# Fitting a minibinder to the helices of FliS

A lone tryptophan sits among leucines, valines and acidic side chains on a helical face of FliS, a flagellar secretion chaperone from Thermotogota. Our 80-residue minibinder covers this target with its second and third helices. Every complex here is a computed model, and every binding outcome is a prediction rather than a measurement.

Target sequence: MYNKPNSNPYFENSVNTASPAKLIELLYQNSIERLNKSIKSIENNNLQEANKQIIRVEDIIMELNISLNLEKGGEVAKNLRSLYNFMYAKLLEANTKKDIGILNEVKELLEDLLETWKEVRKKEVKTSRELNAKTLDPKFDLQY

Starting binder: MSEEEIYEILAEAVRELEPDIRRLGIEEPAEELVRTLARAARKIASRDNYDDEQTRKLALIFANGAKAFLRFLIEILKAQ

Here is the predicted structure of the unmutated complex.
């Protein structure tokens, strides 16, 4: 099921005990941190470091695409790929132009996704259990 | 194209997920995601001087992304 391990910390954090939700959270968080580093590097005229950090974000977006294919969600993978390809193309443009504005646009998208992810994680268990408690009859549809 | 028009495109795209969103109790974060992505699309279109056709294409990209993202979240929540 899983492929070979890589040296990327995000793969290590996705080891058997880690939930897919945690893996996605770590990937978003690291992307945002690297975008902040790239912006600071451009401000300090360290364009080689900015290039390295932007490429690392591009690699993380590629990893997100690969992880979605492993989930066997063909329609999900196709639709999310469109959004990630948009981010990838924007990162390529930002790196070519060293455009902090475009980097901030991509960062804000990732921040919005991460915030939603965190909010859903905070509430999902409580809501699911409340629904099960309200439907105590011998129906099993809530299990799916 | 206004932010509200973009929002309507995204909201329509995620409508089929409404039963699962309600069942899992994630109406508020799902609505906030649609709103923030519509706002982001409007900001990008303004910054890059998109016309209405370009803005609509961007809105469709974000709409498909929002739907897929929420569907992925739903699948993960069901697996826990």
């Amino acid at each position: 099921m899983y492929n070979k391990p890589n040296s990327n910390p995000y793969f290590e954090n996705s080891v058997n005990t880690a939930s897919p939700a945690k893996l996605i959270e770590l990937l978003y968080q690291n992307s945002i941190e690297r975008l902040n580093k790239s912006i600071k590097s451009i401000e300090n005229n360290n364009l080689q470091e900015a290039n390295k950090q932007i490429i690392r974000v591009e690699d993380i977006i590629m990893e997100l695409n690969i992880s979605l294919n492993l989930e066997k969600g063909g329609e999900v993978a196709k639709n999310l790929r469109s959004l990630y390809n948009f981010m990838y193309a924007k990162l390529l443009e930002a790196n070519t132009k060293k455009d902090i504005g475009i980097l901030n646009e991509v960062k804000e998208l990732l921040e919005d996704l991460l915030e939603t992810w965190k909010e859903v994680r905070k509430k999902e268990v409580k809501t699911s259990r409340e629904l099960n408690a309200k439907t105590l009859d011998p129906k099993f549809d809530l299990q799916y | 194209m206004s932010e509200e028009e973009i929002y309507e495109i995204l909201a329509e795209a995620v409508r089929e997920l409404e039963p699962d969103i309600r069942r899992l109790g994630i109406e508020e974060p799902a609505e906030e995601l649609v709103r923030t992505l519509a706002r982001a699309a409007r900001k990008i279109a303004s910054r890059d001087n998109y016309d209405d056709e370009q803005t609509r294409k961007l809105a469709l990209i974000f709409a498909n992304g929002a739907k897929a993202f929420l569907r992925f979240l739903i699948e993960i929540l069901k697996a826990q």

Replacements are always in the binder. Each variant is built on the best design so far and is carried forward only if it scores above that design.

## Helix 2 and the acidic stripe

Problem: What does Thr36→Asn do in helix 2?

Solution: Computed binding goes up sharply, and the replacement is kept. Threonine only grazes target Asp112, whereas asparagine rests against it, as binder Leu33 now does too. The longer polar side chain may fit this acidic surface more closely.

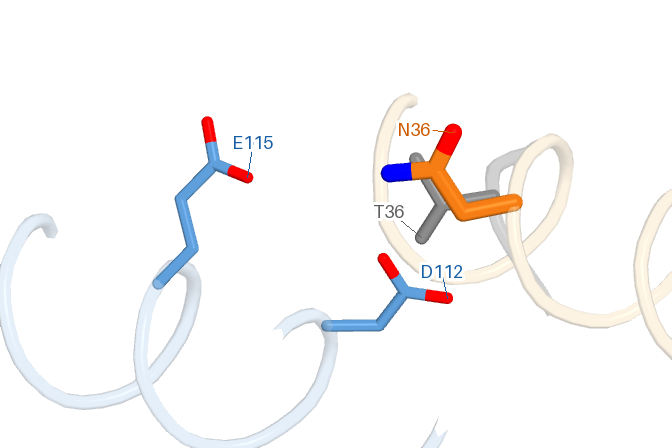
Thr36→Asn near target Asp112 and Glu115, with the old side chain gray, the new one orange and target residues blue. Here and below, any dashes link polar atoms that lie close in one sampled model; the text follows the consensus of the predictions, so the two can differ.

Problem: How does Ala40→Asp/Arg71→Leu fare?

Solution: It scores above the best design so far, and both replacements stay. Asp40 makes fuller contact with target Leu109, despite the like charges of nearby Glu108 and Asp112. On helix 3, leucine takes over arginine's contact with target Val76, plausibly a better hydrophobic match. Either change could be responsible.

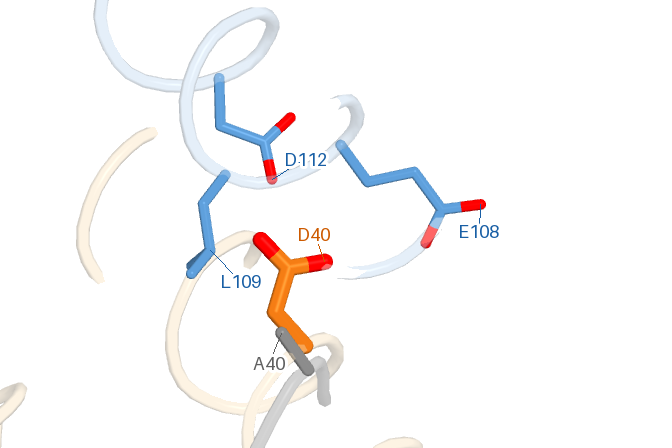
Ala40→Asp beside target Glu108, Leu109 and Asp112.

Problem: What comes of reversing a charge with Glu32→Arg?

Solution: Computed binding holds about steady, so Glu32 remains. A like-charge pairing with target Glu115 gives way to a salt bridge with target Glu119. Water may screen both interactions.

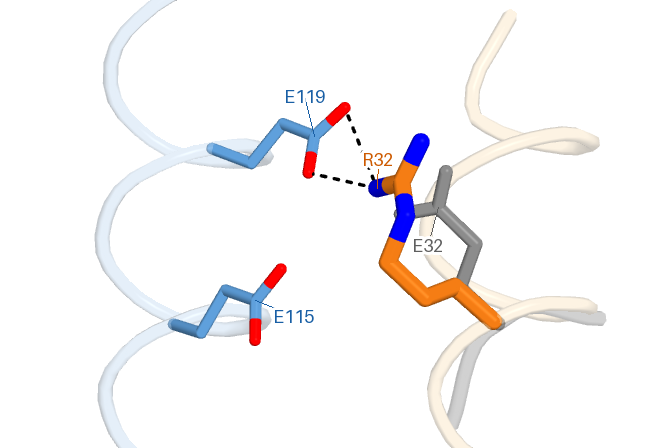
Glu32→Arg near target Glu115 and Glu119.

## Helix 3 and the hydrophobic face

Problem: What happens with Gly65→Val/Phe72→Gln?

Solution: The pair is predicted to be very harmful. Val65 presses on target Leu83, and binder Phe62 loses its contact there. Gln72 keeps target Trp117 and reaches Leu68, but gives up Ile24 and Lys72. Both crowding and a polar amide among greasy residues could contribute.

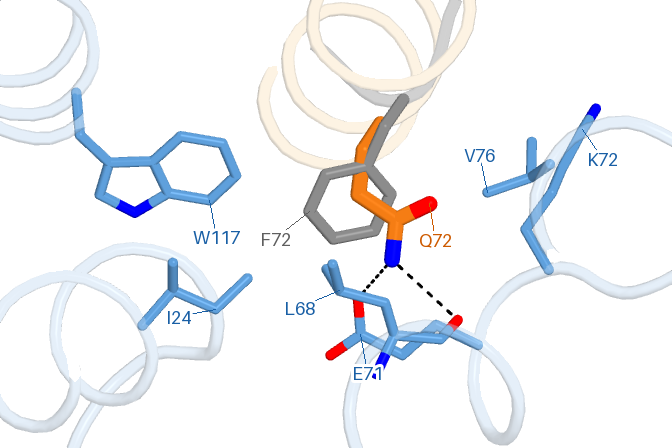
Phe72→Gln among target Ile24, Leu68, Lys72 and Trp117.

Problem: And Gly65→His on its own?

Solution: Computed binding goes down. Glycine only brushes target Asn79, Leu80 and Leu83. Histidine lies against target Leu80, Leu83 and Tyr84 and hydrogen-bonds to the Leu80 backbone. The extra contacts may come at the price of wedging a ring between closely spaced helices.

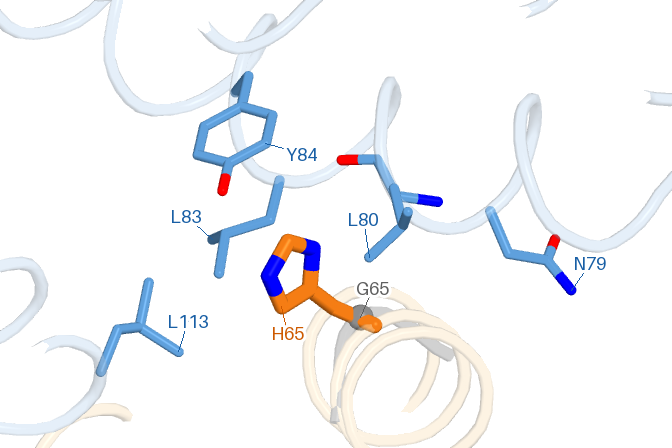
Gly65→His facing target Leu80, Leu83 and Tyr84.

Problem: Where does Leu33→Ala/Phe62→Tyr land?

Solution: It scores far below the best design so far. Ala33 on helix 2 still meets target Thr116, and Tyr62 retains target Leu83, Phe86 and Leu109, so these contacts explain little. Lost bulk at 33 or a hydroxyl buried at 62 could be the cost.

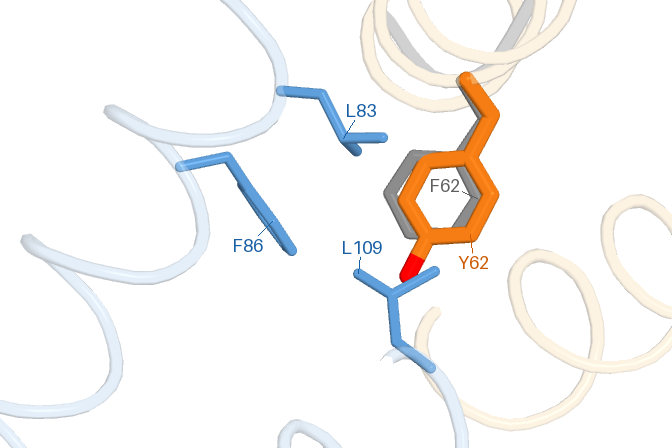
Phe62→Tyr against target Leu83, Phe86 and Leu109.

Problem: What is the effect of Ile61→Ala/Phe69→Ile?

Solution: This variant is predicted to be harmful. Alanine hardly reaches target Ser82, where Ile61 rests. Ile69 keeps target Leu113 and Trp117 but trades Tyr28 and Thr116 for Leu80, while binder Ile76 loses the tryptophan. Together, the smaller side chains probably loosen the packing.

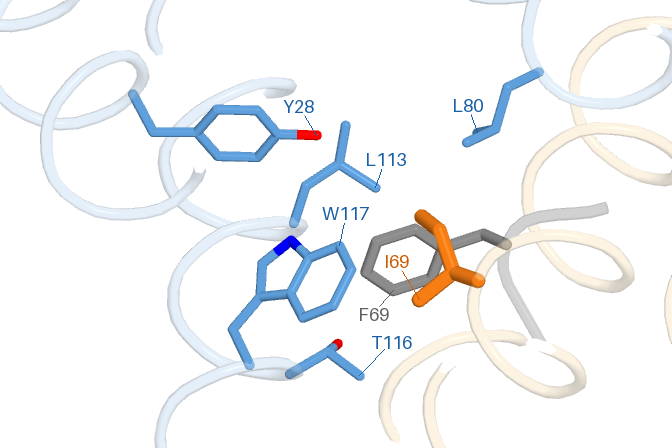
Phe69→Ile with target Tyr28, Leu80, Leu113, Thr116 and Trp117.

Problem: What does Gln80→Met do at the binder's tail?

Solution: It is predicted to be harmless, but brings no gain and is set aside. Both side chains lean on target Glu124, and a probably mobile chain end may have little preference between them.

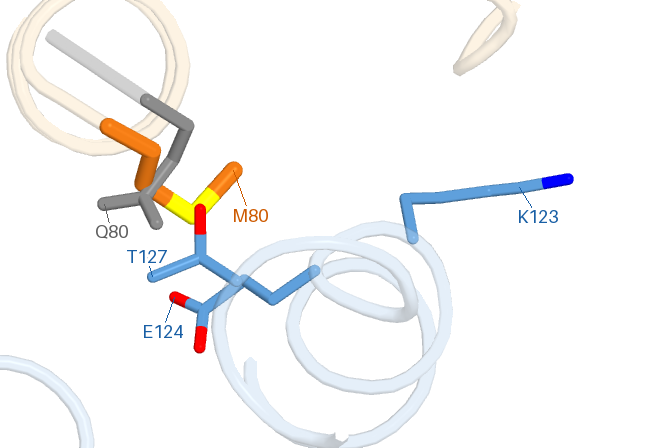
Gln80→Met near target Lys123, Glu124 and Thr127.

Problem: How does the interface respond to Phe69→Gln?

Solution: Computed binding is essentially unchanged, and Phe69 stays. Glutamine loses target Tyr28 and Thr116 but keeps Leu113 and Trp117, hydrogen-bonding to the leucine's backbone and to the tryptophan. Those bonds may compensate for the missing ring.

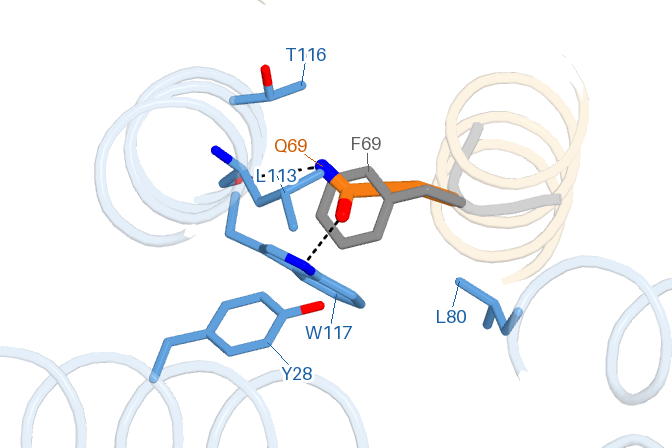
Phe69→Gln beside target Tyr28, Leu113, Thr116 and Trp117.

## Around target Leu83 and Leu109

Problem: What follows from Asp40→Phe/Ile61→Val?

Solution: Computed binding goes down steeply. Val61 preserves the contact with target Ser82. Phe40 removes the like-charge pairings and lies on target Glu105 and Leu109, but binder Ile44 and Phe62 lose those respective partners. The ring may be displacing its neighbors, although its effect is not isolated.

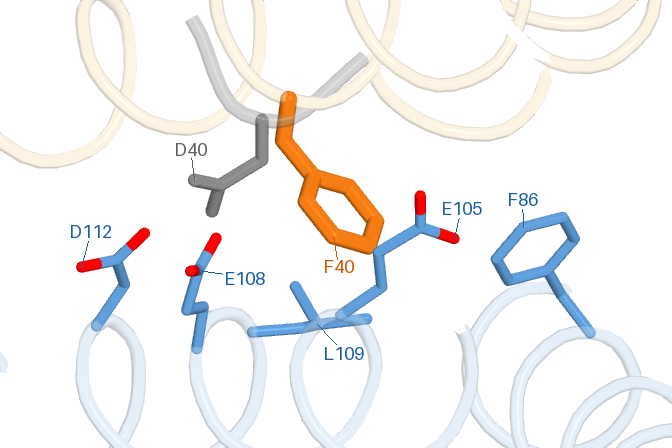
Asp40→Phe among target Glu105, Glu108, Leu109 and Asp112.

Problem: How does Gly65→Asn compare?

Solution: It scores far below the best design so far. Where glycine makes only glancing contact, asparagine sits on target Leu83 and hydrogen-bonds to its backbone and to target Ser82. Crowding again seems likely, though size alone cannot explain why asparagine fares worse than histidine.

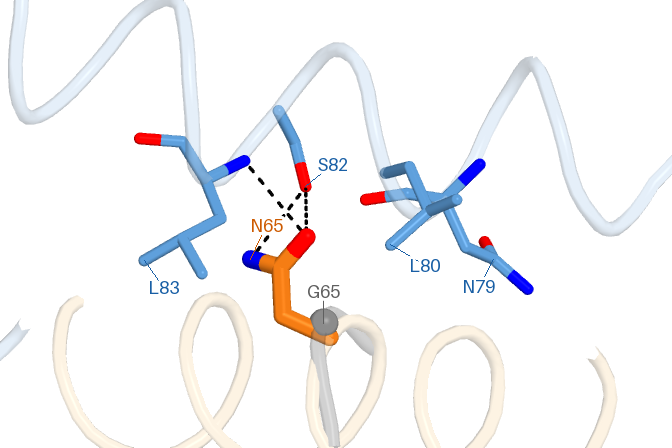
Gly65→Asn facing target Asn79, Leu80, Ser82 and Leu83.

Problem: What about Lys43→Tyr/Ile44→Val, late in helix 2?

Solution: The variant scores about level and is not adopted. Tyr43 exchanges a salt bridge with target Glu108 for packing against Glu105, while Val44 keeps target Phe86 and Glu105. The new packing may offset the lost charge pair.

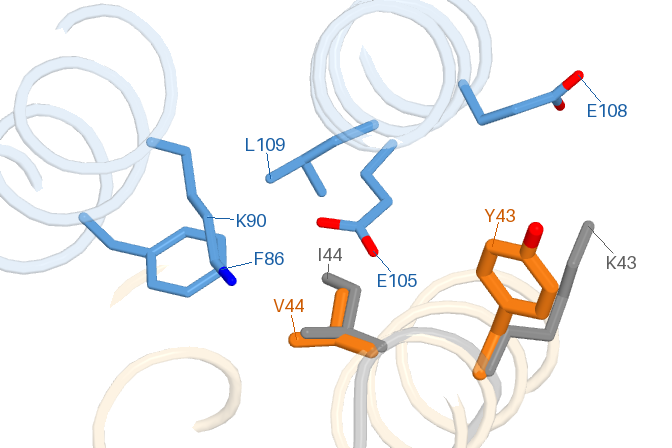
Lys43→Tyr/Ile44→Val near target Phe86, Glu105 and Glu108.

Problem: What does Asp40→Lys/Asn64→His do?

Solution: It is predicted to be strongly harmful. Lys40 replaces the like-charge pairings with a salt bridge to target Asp112, and His64 on helix 3 keeps asparagine's contact with target Asn79. These favorable-looking contacts do not explain the result.

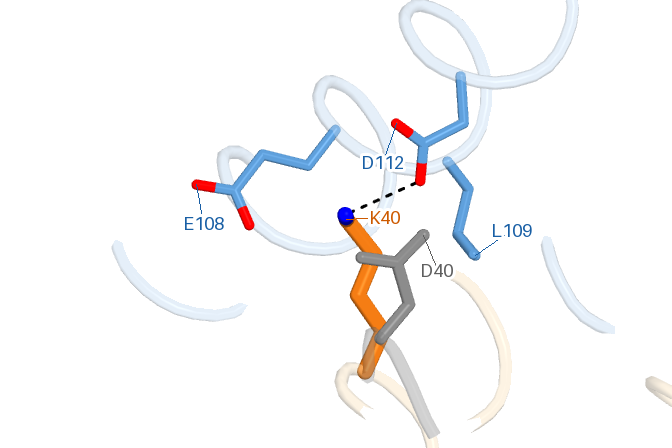
Asp40→Lys beside target Glu108, Leu109 and Asp112.

Problem: What if the pairing is Leu33→Val/Asp40→Lys?

Solution: Computed binding again goes far down. Val33 still touches target Thr116, and Lys40 again bridges to target Asp112. Suspicion falls on the shared lysine, perhaps too long for this spot, but neither variant tests it alone.

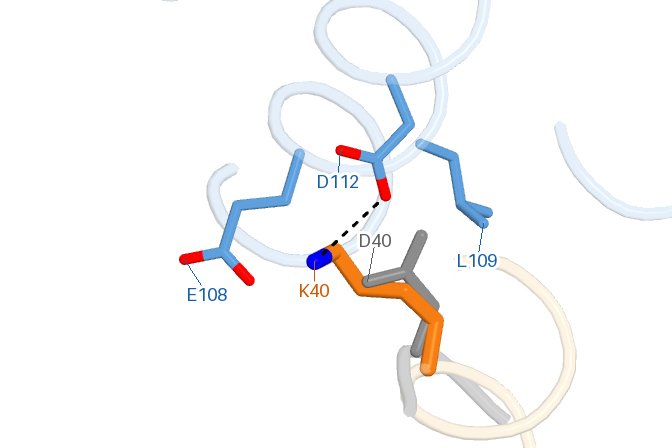
Asp40→Lys in this variant, with target Glu108, Leu109 and Asp112.

## Along helix 3, beside target Val76 and Trp117

Problem: How does Phe69→Met/Leu71→Ser turn out?

Solution: The pair is predicted to be harmless, with no gain to carry forward. Methionine retains target Leu113, Thr116 and Trp117, apparently standing in for the ring. Serine scarcely reaches target Val76, which suggests that leucine's contact there is dispensable.

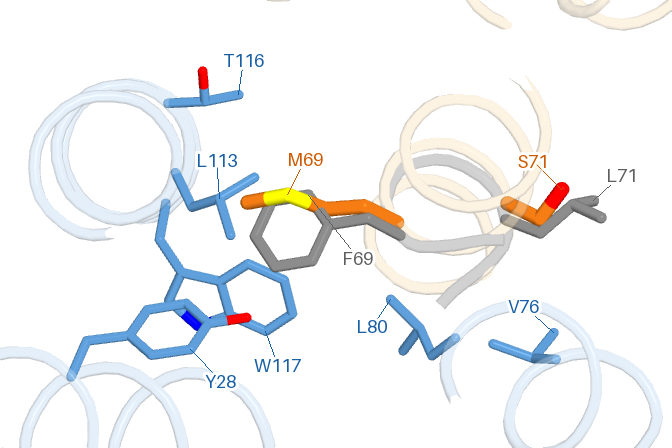
Phe69→Met/Leu71→Ser near target Val76, Leu113, Thr116 and Trp117.

Problem: What results from Ile61→Leu/Phe72→Ile?

Solution: The variant is predicted to be helpful, and both replacements are kept. Position 61 shifts from target Ser82 to Leu83 and Phe86, more natural partners for a hydrophobic side chain. Position 72 leaves target Ile24, Lys72 and Trp117 for Leu68. A better nonpolar fit at either site could account for the gain.

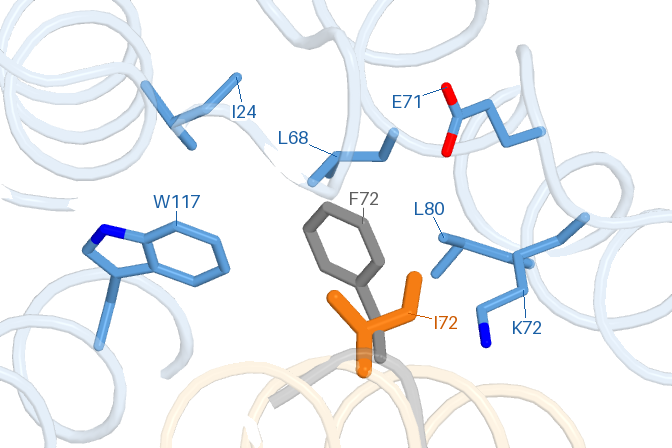
Phe72→Ile among target Ile24, Leu68, Lys72 and Trp117.

## The whole interface

The best design overall carries Thr36→Asn/Ala40→Asp/Ile61→Leu/Arg71→Leu/Phe72→Ile. It scores far above the start, and its interface is modeled with confidence.

Final binder: MSEEEIYEILAEAVRELEPDIRRLGIEEPAEELVRNLARDARKIASRDNYDDEQTRKLALLFANGAKAFLLILIEILKAQ

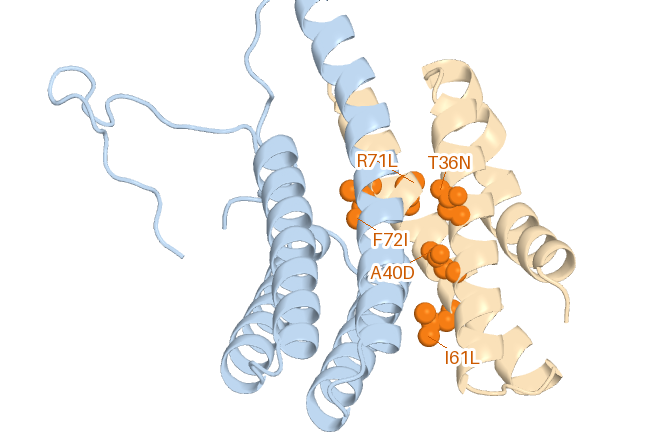
The final complex, with the target pale blue, the binder pale orange and side chains that differ from the start as orange spheres.

The predictions favor a hydrophobic face on helix 3. Binder Leu58, Leu61 and Phe62 gather around target Phe86, binder Ile72 meets target Leu68, and binder Leu73 and Ile76 cover target Trp117. Glycine is preferred at 65, while 69 accepts phenylalanine, methionine or a hydrogen-bonding glutamine.

On helix 2, Asn36 opposite target Asp112 is the clearest single gain, and paired variants support keeping Leu33 and a short aspartate at 40. Binder Lys43, Arg47 and Asp48 supply salt bridges, though position 43 tolerates change, as do 32 and 80.

The models argue against adding a larger side chain at 65. On the less direct evidence of paired replacements, they also disfavor long or bulky residues at 40, smaller ones at 33 and 61, and added polar groups at 62 and 72. On this surface, a new salt bridge or hydrogen bond is not enough by itself to raise predicted binding.